# Side-chain changes in a minibinder against a bacterial acyltransferase

The target was a bacterial acyltransferase.

Target sequence: MGNKIRVWYMSRVLKILKPSKETFVENKVYIGNAKQVNIGEGVQINENVFIQGATIGNYVMIAPNVSLLANMHKHDRIDIPIAKQGKTRGKPVIIEDDVWLGRNVIVMPGVKIEKGSIIAAGAIVTKDVPSYTVYGGIPAKFIKNRT

Starting binder sequence: SEEQETLARLDEDFEFYIADNEEEIAALEAANRAGDTQELREQIEFWKNNKAQFQVALAQIKAKQ

In silico complex, binder last:
Amino acid sequence: MGNKIRVWYMSRVLKILKPSKETFVENKVYIGNAKQVNIGEGVQINENVFIQGATIGNYVMIAPNVSLLANMHKHDRIDIPIAKQGKTRGKPVIIEDDVWLGRNVIVMPGVKIEKGSIIAAGAIVTKDVPSYTVYGGIPAKFIKNRT
Amino acid sequence: SEEQETLARLDEDFEFYIADNEEEIAALEAANRAGDTQELREQIEFWKNNKAQFQVALAQIKAKQ
């Protein structure tokens, strides 16, 4: 199944993506809850990306194997099975315009990554990232400003 | 360390995602809809691959301590 069919499906059937000439969606892109997903124009999504829930702005680049998480299971109790402890409500990630998410990045539920930021490959983002910064590591920490 | 705690928590969270999909697969199979399980199985493999990477990273951190 080609890129054009995937973009068409996400834009016309799921109605979660605004297509443009720059837009592509590679293989194995998984949408957890389409009602919690909105994607602007010019977004490029590489393979093996899991979007559980997110609002994604324009001209965002998502490298392979990225996860944008929206839900977490409760598992603090040890006296009952984890599956019976319930789930948190949806808490979509917010990715603003011109963000670049590196390969294997994981973004925790509810995190906001502000305009123009770069998340280095392999990072796990647990807190909001300010505009025009570079963050990396586990958990992700400030590396530098984009100059 | 904060890094170890972050990785361990994600490993547990991904285990929950796997279990959720396995439960849904079982429900589809019981409803004679086994043909509808492929995406769920691919997601399980995605999460398993991530968990393996978390364990490698955890082992490397422990070796440095």

Every structure here was predicted, and every verdict on binding was computed from those models rather than measured.

## 1. Positions 16, 17 and 21

The binder's first helix received glycine in place of Phe16, phenylalanine in place of Tyr17 and proline in place of Asn21, with a large predicted loss. Phe16 had rested against the target's His73 and Ile82, while Tyr17 had touched target Leu69 and hydrogen-bonded to the backbone of Asn71. The variant could not be placed reliably. Proline's tendency to break helices and the missing tyrosine hydroxyl were both plausible causes.

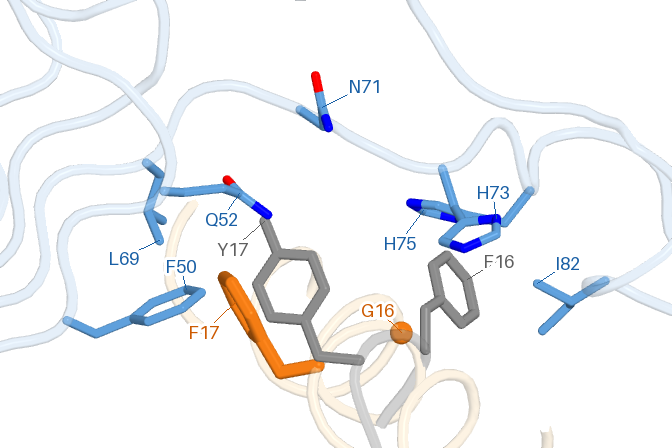
Phenylalanine in place of Tyr17 and glycine in place of Phe16, overlaid on the earlier pose near target Leu69, Asn71 and His73, with old side chains gray, new ones orange and target residues blue. Dashes in these pictures mark polar contacts in a single prediction; a bond that most other predictions lack is treated as absent in the text.

## 2. Positions 3 and 13

Tryptophan in place of Glu3 and methionine in place of Asp13 scored level with the starting design and were not kept. Trp3 lay against target Ile138, as the glutamate had. Asp13 had only grazed the target's Met72 and Met108, whereas Met13 settled on Met108 and Pro109. Binder Tyr17 also gained a hydrogen bond to target Gln52, yet the added contacts brought no predicted benefit.

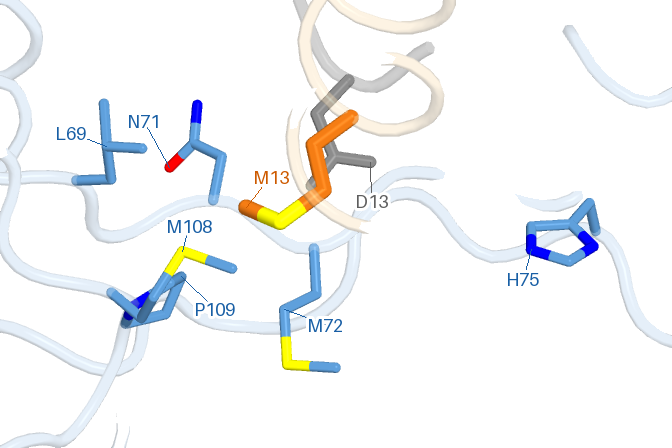
Methionine in place of Asp13, with target Met72, Met108 and Pro109.

## 3. Positions 14 and 46

Serine in place of Phe14 and leucine in place of Phe46 were predicted to be harmful. Phe14 had contacted target Leu69, and Phe46, on the second helix, had covered target Asn48 and Phe50. No dependable binding arrangement emerged without the two rings, suggesting that at least one supplied nonpolar surface needed to seat the binder.

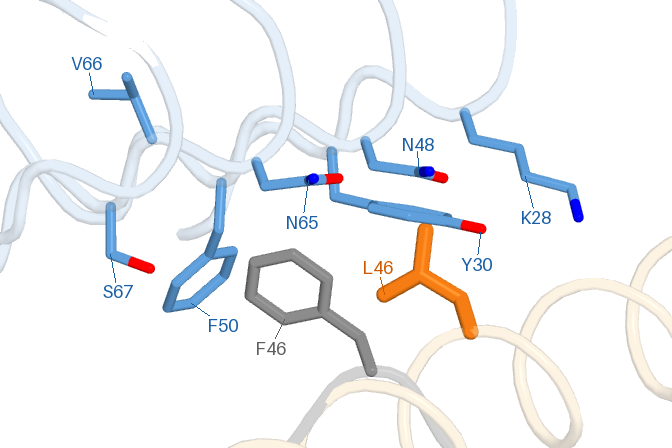
Leucine in place of Phe46, overlaid on the earlier pose near target Tyr30, Asn48 and Phe50.

## 4. Positions 13 and 16

With tyrosine in place of Asp13 and glycine in place of Phe16, the modelled interaction got stronger, and this became the best design so far. Tyr13 lay against the target's Met108 and Pro109, nonpolar partners suited to a ring. Gly16 hardly reached target His73. Binder Asp20 lost its salt bridge to target Lys87, and binder Glu42 its packing against target Tyr30.

Methionine had reached the same pair of residues without a predicted gain, so those contacts alone did not explain the result. Gly16 was evidently tolerable here, which pointed to the other changes as the trouble in trial 1.

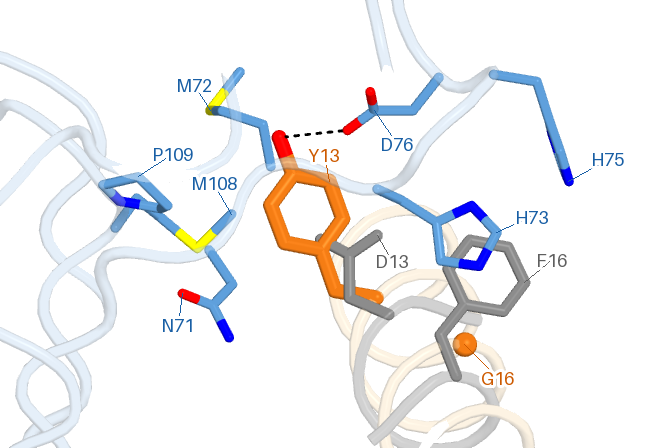
Tyrosine in place of Asp13 and glycine in place of Phe16, with target His73, Met108 and Pro109.

## 5. Positions 14 and 39

Leucine in place of Phe14 and isoleucine in place of Glu39 scored far below the best design so far. Phe14 had reached target Leu69, while Glu39, on the second helix, had merely brushed target Tyr30 and Ile31. Neither replacement held a lasting contact. Binder Tyr17 also came away from target Gln52, although binder Glu42 regained its packing on Tyr30. Leucine probably lacked the reach of the ring, despite being similarly hydrophobic.

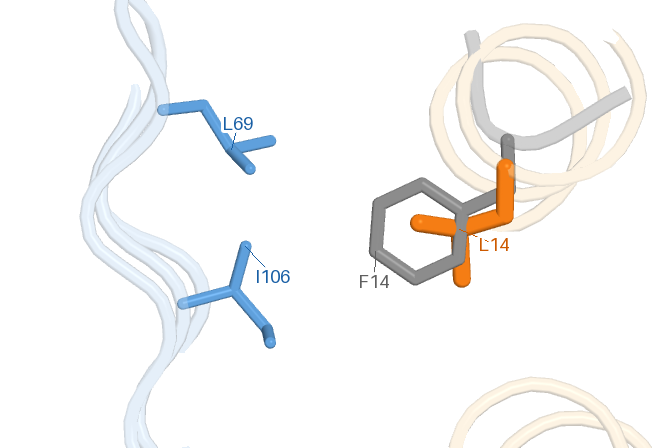
Leucine in place of Phe14, with target Leu69 and Ile106.

## 6. Positions 7 and 10

Phenylalanine in place of both Leu7 and Leu10 brought a large predicted loss. From the first helix, Leu7 had met target Ile138, and Leu10 had nestled among target Ile106, Met108 and Ile124. The variant's position on the target was uncertain. One or both rigid rings may have been too bulky for sites that leucine fitted.

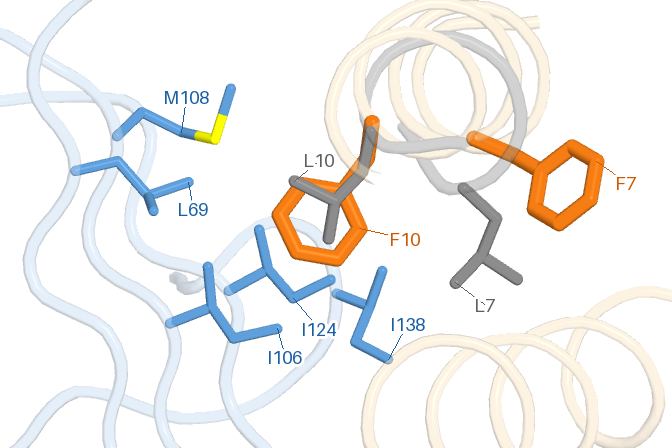
Phenylalanine in place of Leu7 and Leu10, with target Ile106, Met108, Ile124 and Ile138.

## 7. Positions 47 and 60

The second helix received phenylalanine in place of Trp47 and lysine in place of Gln60. The modelled interaction got much stronger, and both changes were carried forward. Trp47 had leaned on target Phe50, whereas Phe47 only skimmed target Tyr30. Gln60 had lacked a consistent partner, but Lys60 lay against target Ile138, presumably through the hydrocarbon part of its side chain.

The binder also shifted. Its Glu2 left the target's Pro139 and Lys141 for a salt bridge with Lys127, while its Glu3 moved from Ile138 to Pro139 and took over the bridge to Lys141. The predicted gain may have come from this new seating, and neither change could be credited alone.

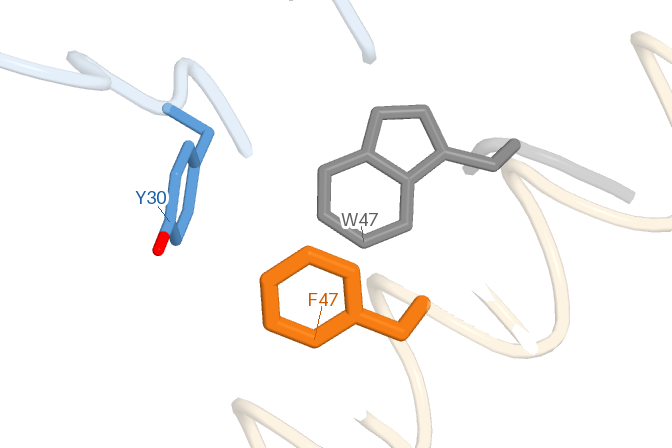
Phenylalanine in place of Trp47 near target Tyr30, with the old binder overlaid on the new pose.

## 8. Positions 13, 17 and 46

Alanine in place of Tyr13, arginine in place of Tyr17 and serine in place of Phe46 were expected to hurt badly. Tyr13 had contacted target Met72, His75 and Met108, and Phe46 had covered target Tyr30 and Phe50. Tyr17 had combined packing against target Leu69 and Met108 with its hydrogen bond to the Asn71 backbone. The variant had no reliable placement, probably because so much aromatic surface disappeared at once.

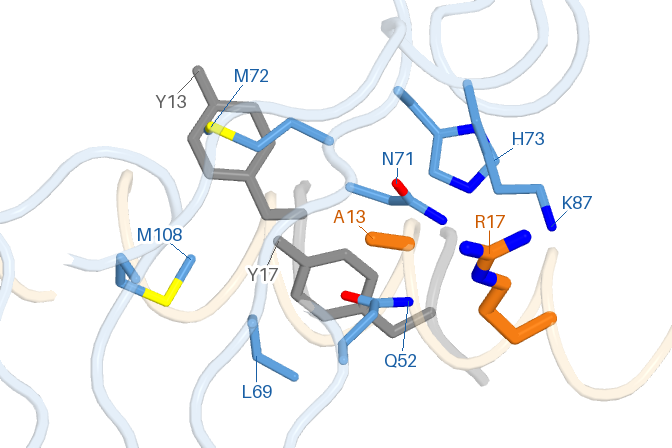
Arginine in place of Tyr17 and alanine in place of Tyr13, overlaid on the earlier pose near target Leu69, Asn71 and Met108.

## 9. Positions 13, 47 and 64

Glutamate in place of Tyr13, tryptophan in place of Phe47 and alanine in place of Lys64 were predicted to be harmless but no better, and were not kept. Glu13 still touched target Met108 and hydrogen-bonded to the backbone of target His73, perhaps making up for the ring. Trp47 reached target Tyr30 and Phe50, while Ala64 gave up most of the lysine's contact with target Ile138. The tolerated return of tryptophan hinted that Lys60 had mattered more in trial 7, though opposing effects could have cancelled here.

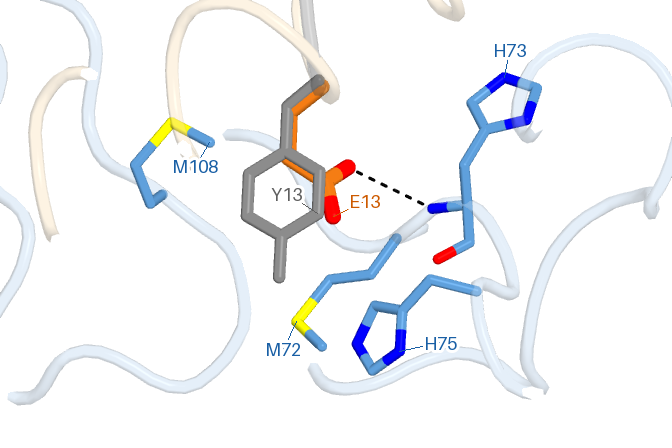
Glutamate in place of Tyr13, with target Met72, His73, His75 and Met108.

## 10. Positions 20 and 61

With glutamine in place of Asp20 and tryptophan in place of Ile61, the modelled interaction got much weaker. Asp20 had hydrogen-bonded to target His73 and touched Lys87, whereas Gln20 met target Lys74. Ile61 had rested on target Ile124, but Trp61 found no stable partner. The binder shifted, and its Glu2 and Glu3 reverted to the contacts they had held before trial 7. An oversized tryptophan or the lost hydrogen bond may have undone the newer seating.

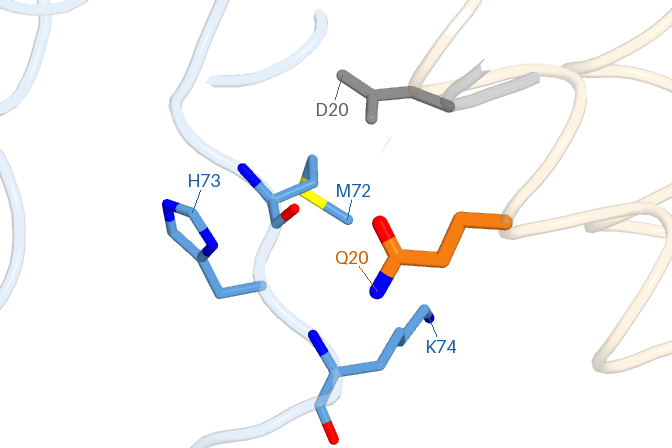
Glutamine in place of Asp20 near target His73 and Lys74, with the old binder overlaid on the new pose.

## 11. Positions 43 and 57

Asparagine in place of Gln43 and valine in place of Ala57, both on the second helix, left the prediction essentially unchanged. Asn43 brushed target Tyr30, where glutamine had made no regular contact. Ala57 had just reached target Ile106 and Ile124, and Val57 sat more fully against Ile106. There seemed to be room for a small branched side chain, but neither change was kept.

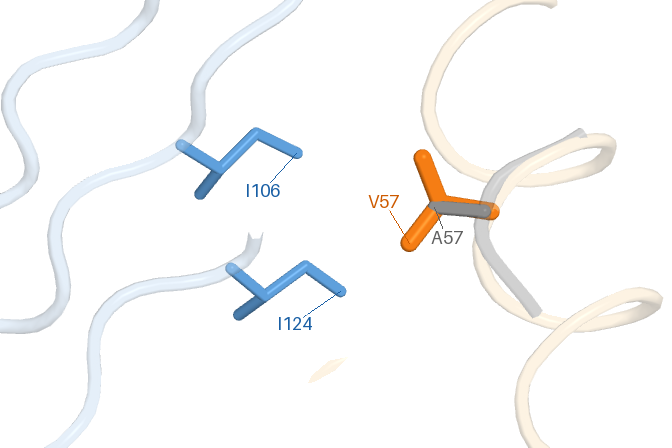
Valine in place of Ala57, with target Ile106 and Ile124.

## 12. Positions 30 and 43

Glutamate in place of Ala30 and asparagine in place of Gln43 gave neither a predicted gain nor a loss, and were set aside. Position 30, on the binder's first helix, did not engage the target with either side chain. Asn43 again only grazed target Tyr30, consistent with a peripheral role.

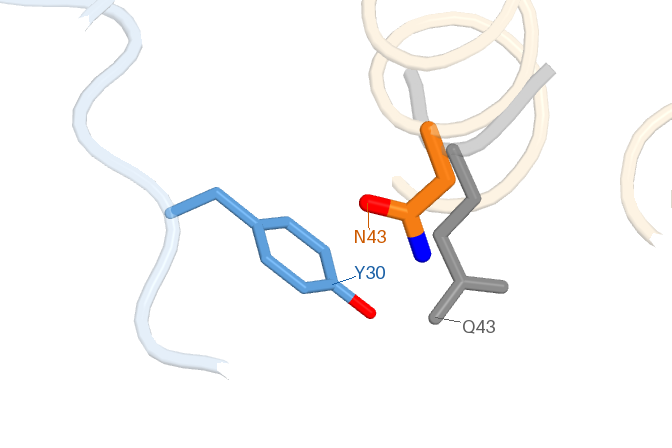
Asparagine in place of Gln43, with target Tyr30.

## 13. Positions 4 and 57

Glutamate in place of Gln4 and valine in place of Ala57 scored about the same as the best design so far, which was retained. Position 4, early in the first helix, had no lasting target contact before or after. Val57 again met target Ile106, and binder Asp20 lost its contact with target Lys87 at no apparent cost.

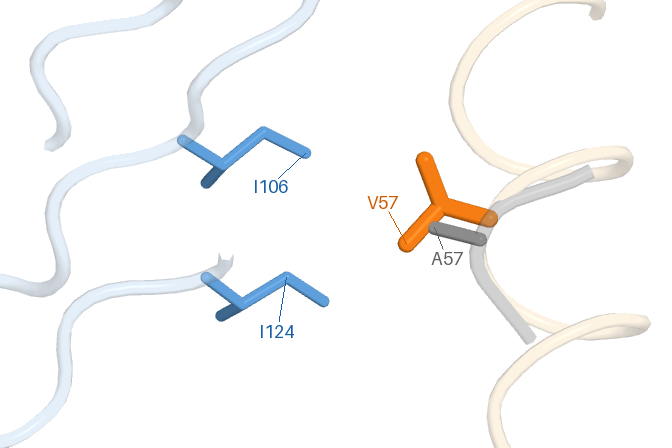
Valine in place of Ala57, beside target Ile106 and Ile124.

## 14. Positions 57 and 64

Tyrosine in place of Ala57 and methionine in place of Lys64 were predicted to be very harmful. Tyr57 spread over the target's Ile106, Ile124 and Ile138 and hydrogen-bonded to the backbone of Asn104. Met64 preserved the contact with target Ile138, but binder Tyr17 lost touch with target Met108. These mostly richer contacts did not readily explain the result. The large ring may have disturbed neighbouring packing, or the lysine's charge may have mattered.

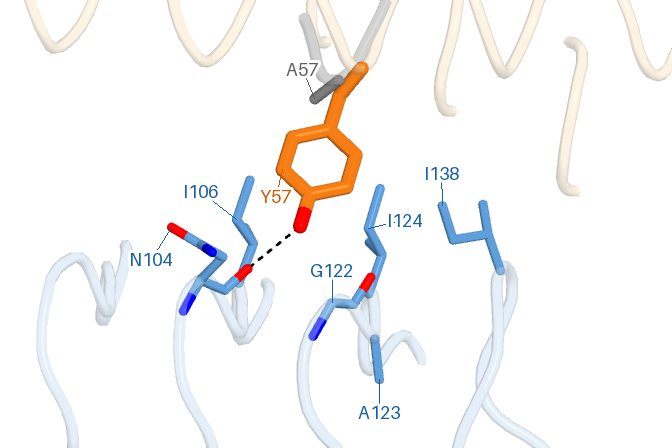
Tyrosine in place of Ala57, with target Asn104, Ile106, Ile124 and Ile138.

## 15. Positions 3 and 60

Tryptophan in place of Glu3 and leucine in place of Lys60 produced a large predicted loss. Trp3 stayed against target Pro139 and Lys141 but could not form the salt bridge, while Leu60 touched target Ile138 as lysine had. Binder Thr6 and Asp20 lost their respective contacts with target Thr126 and Lys87. Trp3 had been tolerated in trial 2, when Glu3 had no charged partner, so the broken bridge was a plausible cause, although Leu60 could also have contributed.

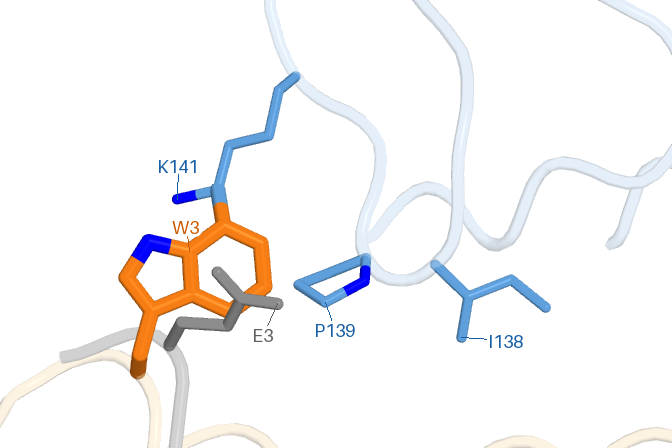
Tryptophan in place of Glu3, with target Ile138, Pro139 and Lys141.

## 16. Positions 21, 27 and 50

Phenylalanine in place of Asn21, aspartate in place of Ala27 and leucine in place of Asn50 were predicted to be helpful, and all were kept. Asn21 had made no persistent contact, and Asn50 had only skimmed the target's Phe50 and Ser67. Now binder Phe21 and Leu50, one from each helix, both pressed against target Phe50.

Binder Phe46 added contacts with target Lys28 and Val49, binder Asp20 let go of target Lys87, and position 27 remained uninvolved. Surrounding the target's ring with nonpolar side chains was the likeliest explanation, though no single change was isolated.

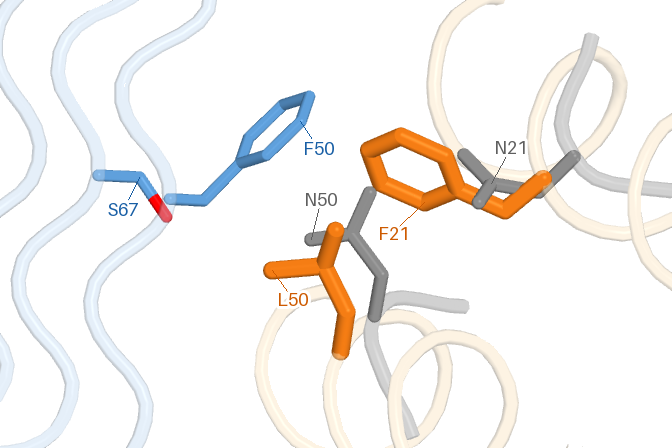
Leucine in place of Asn50 and phenylalanine in place of Asn21, with target Phe50 and Ser67.

## The final design and what the predictions favored

The design from trial 16 was the best overall and scored far above the start, with a confidently predicted interface. It carried Tyr13, Gly16, Phe21, Asp27, Phe47, Leu50 and Lys60.

Final binder sequence: SEEQETLARLDEYFEGYIADFEEEIADLEAANRAGDTQELREQIEFFKNLKAQFQVALAKIKAKQ

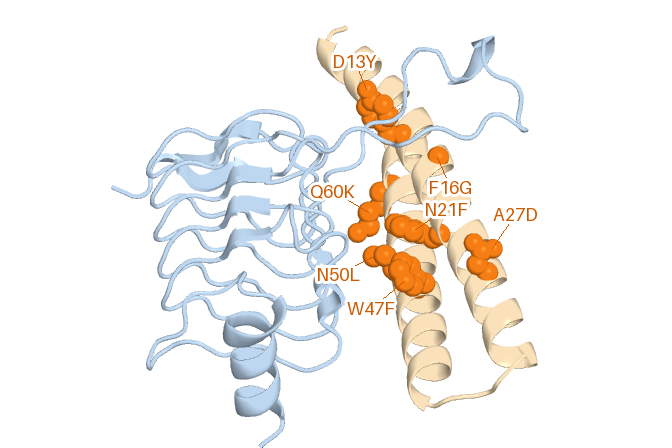
The whole final complex, with the target pale blue, the binder pale orange and the side chains that differ from the start as orange spheres.

The predictions favored well-fitted nonpolar side chains over the target's Leu69, Ile106, Met108 and Ile124. The binder supplied aliphatic Leu10 and Ile61 and aromatic Phe14, Tyr17 and Phe54, with Tyr17 also bonding to the target's Asn71 backbone. Position 13 appeared more permissive. Around target Tyr30 and Phe50, the models favored a second hydrophobic cluster, formed by binder Phe21, Phe46, Phe47 and Leu50.

The preferred arrangement also paired acidic residues at binder positions 2 and 3 with target Lys127 and Lys141, and laid binder Leu7, Lys60 and Lys64 against target Ile138.

The changes to avoid, each seen only in combination, were removing the rings at binder positions 14, 17 or 46, adding bulky aromatics at 7, 10, 57 or 61, placing proline in the first helix, and replacing Asp20, Lys60 or a salt-bridged Glu3.